The target is an ABM domain-containing protein from Bacteroidales.

Target sequence: MEKKTIVARAEVLPGKEQEFISKAEPLIQGTRAEEGNISYNLYQNPSNPTAFIFYEEYKDQNAISVHAASAHFQAFGKAIEGLLASELVIESF

Starting binder, a nanobody (VHH), numbered sequentially rather than by an antibody scheme: QGQLVESGGGLVQPGGSLRLSCADAGSFFRLVAVGWYRQAPGKERELVARISFKGSTNYADFVKGRFTISRDNAKSTLYLQMNSLKPEDTAMYYCAKIFGPGDDDDFRYWGQGTRVTVSA

Predicted structure:
């Protein structure tokens, strides 16, 4: 099984940063409880506070599929509608 | 899982028209770019058209002027209006949510596709 790293970048509308952080909390807690999740951390750029990145590590591709189907992931997607300045960018390595 | 379902394919004569639809039963439709891809038998999948979450469009050179991509965010639905169809357009057509700067990544989700056949 091959470990997978995911970097998800989010640009948030000015003034929506704290709401975005609040909406992310259930996602973070739910993801860390997934059997296949190794780590899940949200970071905010201190020089550009509307810029965020999730740094995520999973045991394998199946673990990512489980995460993507989870209730906390789906709920997060709905909760952040209207908070983003640009498209989400998600890359795997 | 993201749940993308394509429809609208079929058999059409050269010069004909088809309208493809792709309904997203999942989430994140409004937050990402979406696009149509096609794959002819024995060939690699190629981008046909994409549209950003704000509505900016990009077309492959081979389809410019004949096809129009659009999205209805209220219905979470992506469309491709295909006019002046040629035999070369015969392929399986797939919609996708596009999460990265490239055309392909591990999180791009595909439907099962809808077949378009253009023949006399």
């Amino acid at each position: 099984m091959e470990k997978k790293t995911i970097v998800a970048r989010a640009e948030v509308l000015p003034g929506k940063e704290q709401e975005f952080i609040s909406k992310a909390e259930p996602l973070i807690q739910g993801t860390r409880a997934e059997e296949g999740n190794i780590s899940y951390n949200l970071y905010q750029n201190p020089s550009n506070p509307t810029a965020f990145i999730f740094y995520e590590e999973y045991k394998d591709q199946n673990a990512i599929s489980v995460h993507a189907a989870s209730a906390h992931f789906q709920a997060f997607g709905k909760a952040i509608e209207g908070l983003l300045a640009s498209e989400l960018v998600i890359e795997s390595f | 899982q993201g749940q993308l379902v394509e429809s609208g394919g079929g058999l059409v004569q050269p010069g004909g028209s088809l309208r493809l639809s792709c309904a997203d039963a999942g989430s994140f439709f409004r937050l990402v770019a979406v696009g149509w891809y096609r794959q002819a038998p024995g060939k690699e999948r190629e981008l046909v058209a994409r549209i950003s979450f704000k509505g900016s469009t990009n077309y492959a050179d081979f389809v410019k002027g004949r096809f129009t991509i659009s999205r209805d965010n209220a219905k979470s639905t992506l469309y491709l209006q295909m006019n002046s169809l040629k035999p070369e357009d015969t392929a399986m057509y797939y919609c996708a949510k596009i999460f990265g700067p490239g055309d392909d990544d591990d999180f791009r989700y595909w439907g099962q596709g809808t077949r378009v056949t253009v023949s006399a």

Every structure and change in binding described here is a prediction, and none has been measured.

## Design 1: A33K

The CDR1 edit A33K leaves predicted affinity about the same. Alanine only grazes target E87, whereas lysine packs against it, and binder L31 loses its contact with target E81. Although K33 lies beside an opposite charge, no salt bridge appears. The starting sequence remains the baseline.

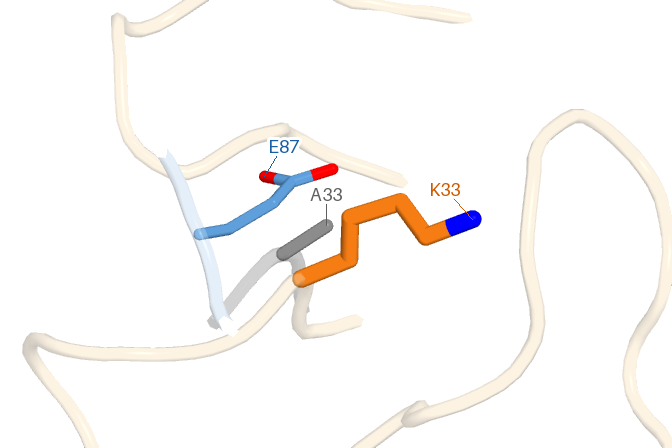
A33K beside target E87, with the old side chain gray, the new one orange and the target residue blue. Each close-up shows one of several predicted models, with close polar atoms joined by dashes; the text goes by what most predictions agree on, which may be fewer bonds.

## Design 2: P101K/D105I

With P101K/D105I in CDR3, computed binding is essentially unchanged, and neither edit is kept. Proline rests against target E91, but the lysine replacing it finds no stable partner despite that nearby negative charge. Binder position 105 makes no lasting contact as either aspartate or isoleucine.

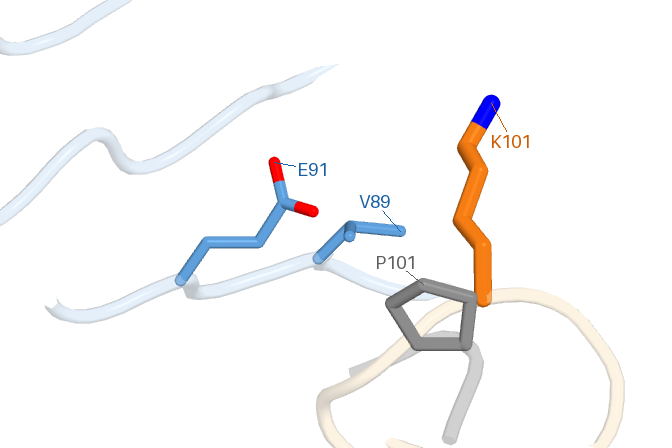
P101K with target V89 and E91.

## Design 3: V32Y/F53V

Combining V32Y in CDR1 with F53V in CDR2 is computed to be strongly unfavorable, so the baseline stands. Binder V32 lightly touches target E87 and L88, while F53 packs against target S86 and E87 and hydrogen-bonds to E87 through its backbone. The edited binder cannot be placed reliably. Tyrosine may be too bulky, or valine too short to replace the ring, but the two effects cannot be separated.

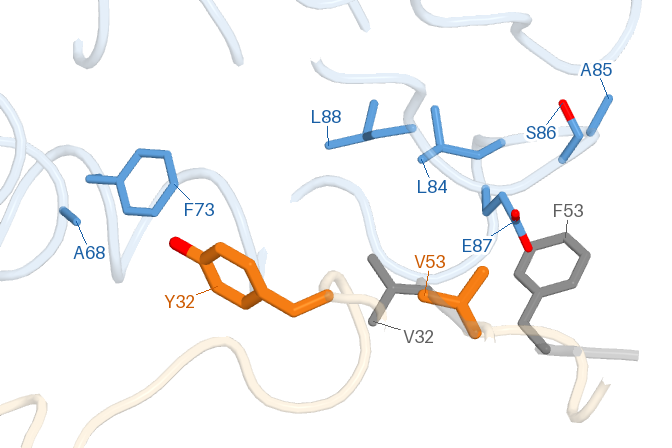
V32Y/F53V with target A68, F73 and L84 through L88.

## Design 4: F99V/F107E

The CDR3 pair F99V/F107E is about as likely to bind as the baseline, by the model, and is not adopted. V99 preserves both the packing and the backbone hydrogen bond with target I90, the latter needing no particular side chain. Binder position 107 gives up packing against target I6, I90 and S92 and puts a negative charge near target E91.

The pose shifts: binder F28 trades target G77 for I90, and binder L31 loses target E81. These contacts do not explain why the lost packing and apparent repulsion cost so little.

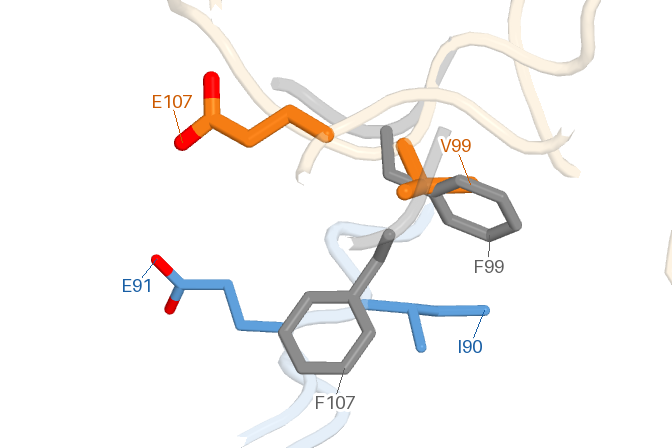
F99V/F107E near target I90 and E91, with the old binder laid onto the new pose.

## Design 5: V32R/F53N

Predicted affinity is far lower with V32R/F53N, which is discarded. A long, charged arginine replaces the valine beside target E87 and L88, and a small polar amide replaces the ring lying on target S86 and E87. No dependable pose emerges. As in design 3, crowding at binder position 32 or lost hydrophobic surface at 53 could be responsible.

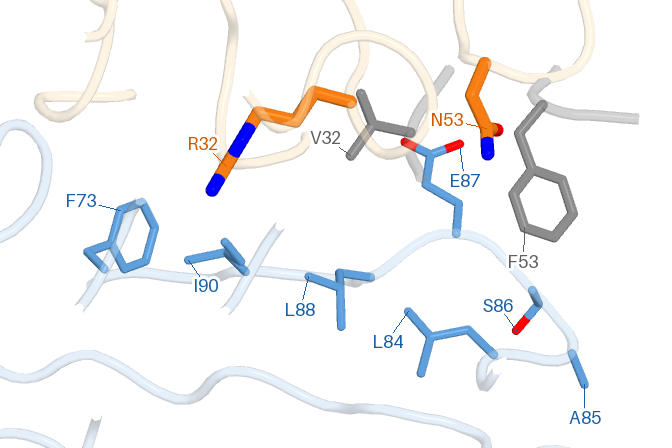
V32R/F53N with target F73, L84 through L88, and I90.

## Design 6: R50H/P101K

R50H in CDR2 together with P101K is computed to be neutral, and the baseline is retained. Histidine loses the arginine's faint contact with target E87. K101 this time packs against target V89, replacing the proline's contact with target E91. Neither original contact seems essential in this background.

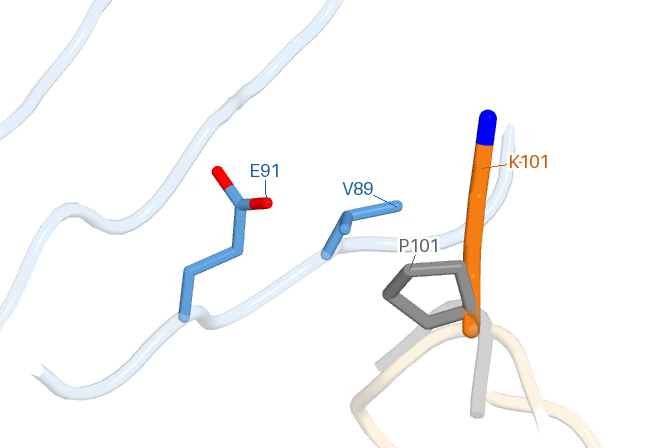
The P101K edit near target V89 and E91.

## Design 7: L31Y/D105G

L31Y/D105G makes the nanobody less likely to bind, by the model, and is dropped. In CDR1, L31 nestles among target G77, I80, E81, L84 and L88, and shares a backbone hydrogen bond with L88. The new pose is too uncertain to read. Tyrosine may overfill this largely hydrophobic site, although glycine at binder position 105 could also loosen CDR3.

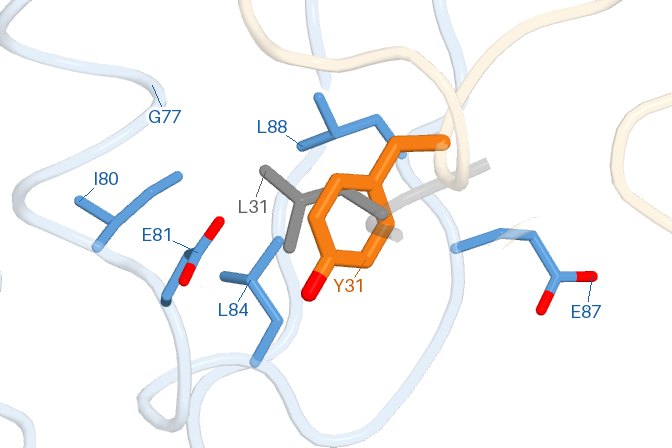
L31Y among target G77, I80, E81, L84, E87 and L88.

## Design 8: S27L/V32G

The CDR1 edits S27L/V32G lower predicted affinity and are not kept. Leucine lacks the hydroxyl that suits serine to hydrogen bonding with target Q74, and glycine removes the side chain next to target E87 and L88. Without a reliable pose, a lost polar contact and a more flexible loop are both only possible explanations.

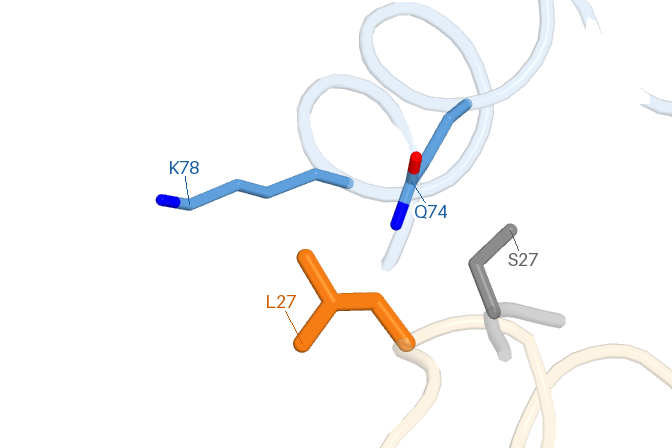
S27L with target Q74 and K78.

## Design 9: L31T/V34L

L31T/V34L, also in CDR1, has little effect on predicted affinity, so the baseline holds. Threonine keeps the packing with target I80, L84 and L88 and the backbone bond to L88, but no longer reaches G77 or E81. Binder S27 picks up target G77, and position 34 has no steady contact before or after. A smaller, branched side chain appears sufficient at position 31.

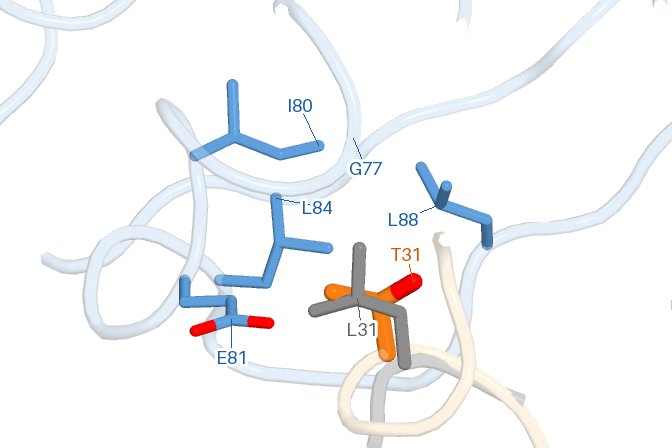
L31T with target G77, I80, E81, L84 and L88.

## Design 10: L31V/G100S

L31V/G100S is computed to be favorable and becomes the baseline. Valine retains the backbone bond to target L88 and packs against target E81 and L84, giving up leucine's packing with G77, I80 and L88. Binder S27 again gains target G77. In CDR3, S100 brushes target I90 and E91, where glycine brushes only I90.

Valine resembles threonine in shape but is nonpolar, which may suit this site. The contacts alone do not account for the gain, and either edit could contribute.

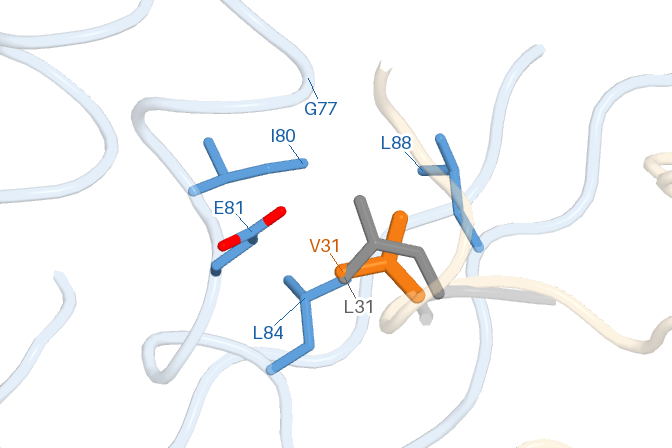
L31V with target G77, I80, E81, L84 and L88.

## Design 11: R50N/P101H

Against the new baseline, R50N/P101H gives lower predicted affinity and is set aside. In this baseline, binder R50 forms a salt bridge with target E87, which asparagine loses. P101 packs against target V89 and E91, while histidine keeps only V89, and binder V31 also loses target E81.

Losing the salt bridge is a plausible cause. It would fit the neutral result of design 6, where R50 is hardly engaged to begin with, though both designs also alter position 101.

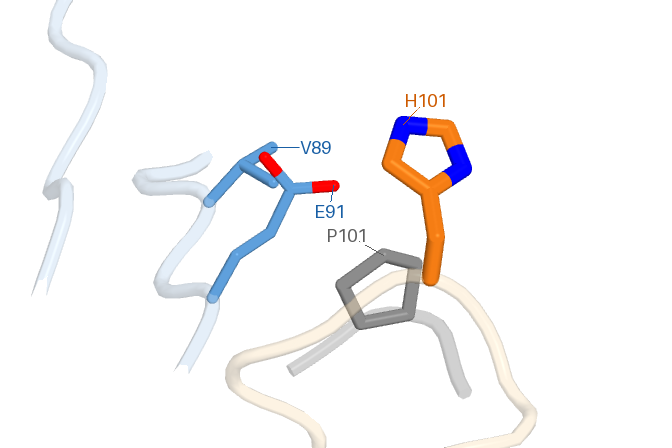
P101H beside target V89 and E91.

## Design 12: S52M/D104N

By the model, S52M/D104N makes binding neither more nor less likely, and the baseline stays. In CDR2, methionine turns a glancing contact with target E87 into packing, but neighboring F53 loses its backbone hydrogen bond to that residue. The two changes may offset each other. In CDR3, N104 loses the aspartate's light touch on target S92.

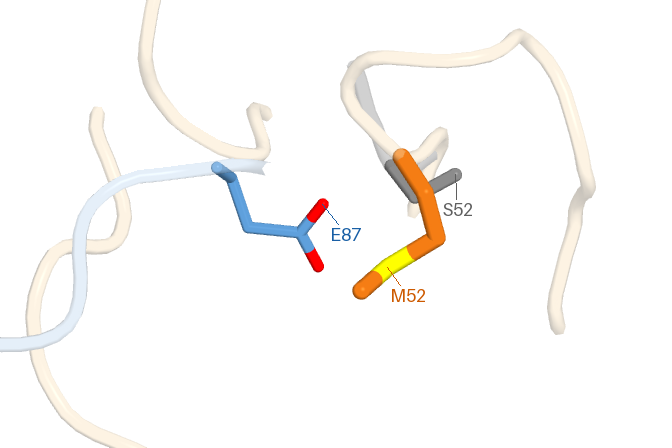
S52M beside target E87.

## Design 13: S100G/D104S

Predicted affinity holds steady with S100G/D104S, which is not carried forward. The faint contacts from binder position 100 to target E91 and from 104 to target S92 disappear. Binder S27 and P101 also stop packing against target G77 and V89, respectively. Restoring glycine at little cost suggests that L31V matters more in design 10, although D104S prevents a clean comparison.

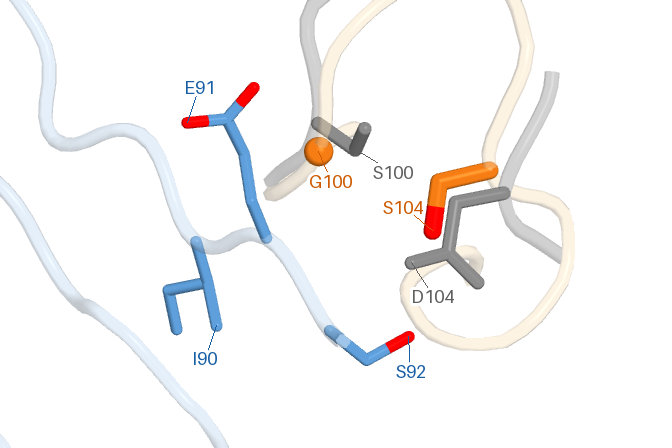
S100G/D104S with target I90, E91 and S92.

## Design 14: A33P

The single edit A33P is computed to be neutral, leaving the baseline in place. Proline packs against target E87, which alanine only skims, and binder S27 gains a backbone hydrogen bond with target Q74. Meanwhile, binder K54 loses its bond to the backbone of target A85, and binder F107 loses target I64. As with A33K, closer contact with E87 brings no net predicted benefit.

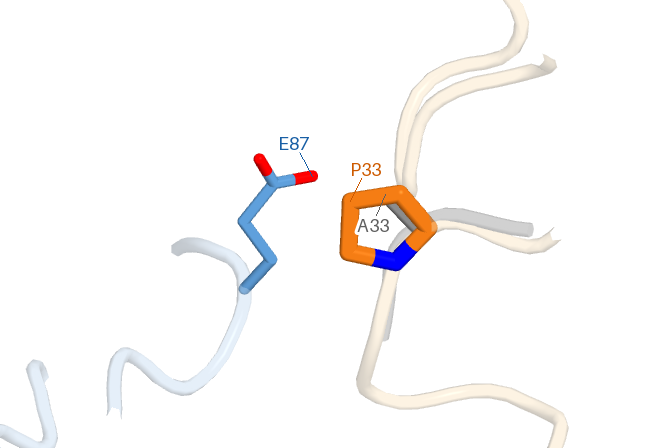
A33P beside target E87.

## Design 15: F28W/F53M

Predicted affinity is higher with F28W/F53M, and both edits enter the baseline. In CDR1, F28 packs against target F73, F76, G77 and L88. Tryptophan covers the helical residues F73, Q74, F76 and G77 and adds a hydrogen bond to the backbone of F73, for which its ring NH offers a donor that phenylalanine lacks. Binder S27 loses target G77.

In CDR2, M53 keeps the packing with target L84, S86 and E87 and the backbone bond to E87, losing only A85. The new hydrogen bond is an appealing explanation, but neither edit is tested alone.

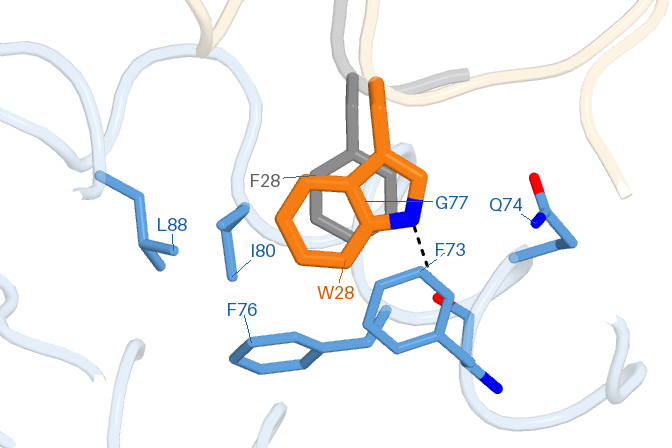
F28W with target F73, Q74, F76, G77, I80 and L88.

## Design 16: F99M

F99M produces no clear change in computed binding and is not retained. Methionine keeps the packing and backbone bond with target I90 and also reaches target F73. Binder D106 gains packing with target I64 and a hydrogen bond to S65, while binder F107 exchanges target I6 for A68. Added contacts therefore need not raise predicted affinity.

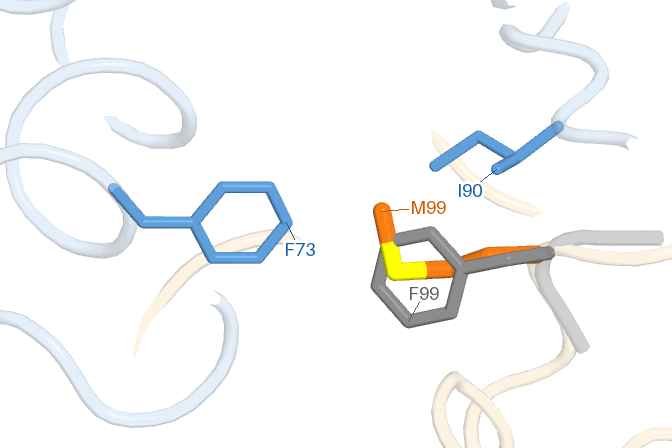
F99M with target F73 and I90.

## Design 17: R108V

The CDR3 edit R108V makes binding more likely, by the model, and joins the baseline. Neither arginine nor valine holds a steady contact with the target, but binder F99 gains packing against target F73. The effect is presumably indirect, perhaps through loop shape or the removal of a charge. Reaching F73 may not be the whole reason, since M99 does so without benefit.

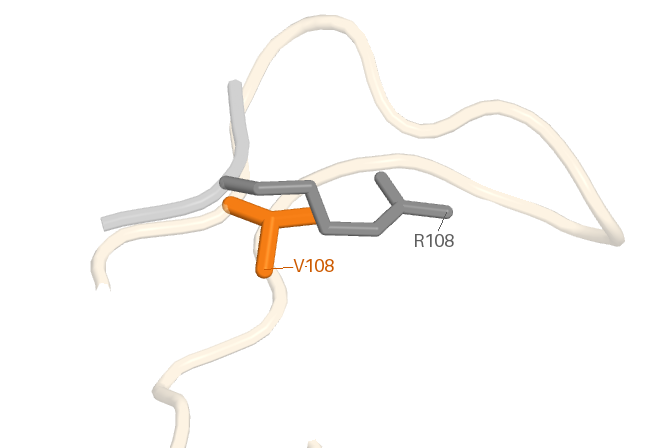
R108V, with no target residue close enough to be drawn.

## The final design

Design 17 is the best overall, carrying F28W/L31V/F53M/G100S/R108V. Its predicted affinity is far higher than that of the starting nanobody, and its interface is modelled with moderate confidence.

Final sequence: QGQLVESGGGLVQPGGSLRLSCADAGSWFRVVAVGWYRQAPGKERELVARISMKGSTNYADFVKGRFTISRDNAKSTLYLQMNSLKPEDTAMYYCAKIFSPGDDDDFVYWGQGTRVTVSA

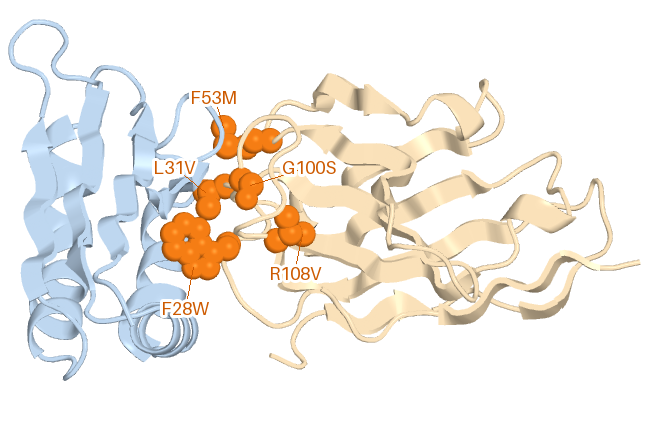
The final complex, with the target pale blue, the binder pale orange and side chains that differ from the start as orange spheres.

## What the target wants from a binder

The predictions favor a binder that covers the target helix around F73 to I80 and pairs with the target backbone at L88 and I90. In CDR1, this means a large aromatic hydrogen-bond donor, tryptophan, at 28 and a compact nonpolar residue, valine, at 31. Beside them, binder S27 hydrogen-bonds to target Q74, and binder R30 forms a salt bridge with target E81.

In CDR2, the favored designs place a sizable hydrophobic residue such as methionine at 53, against target L84, S86 and E87, and keep arginine at 50. In CDR3, position 99 supplies the backbone bond to target I90 and accepts phenylalanine, valine or methionine. Binder P101 and F107 pack along the same target strand but appear less demanding, and valine is preferred to arginine at 108.

The predictions argue against tyrosine at 31, replacing V32 with a bulky residue or glycine, and short side chains at 53, although each warning rests on paired edits. They show no net reward for extra packing against target E87 from position 33 or 52, or for simply placing lysine near the target's glutamates.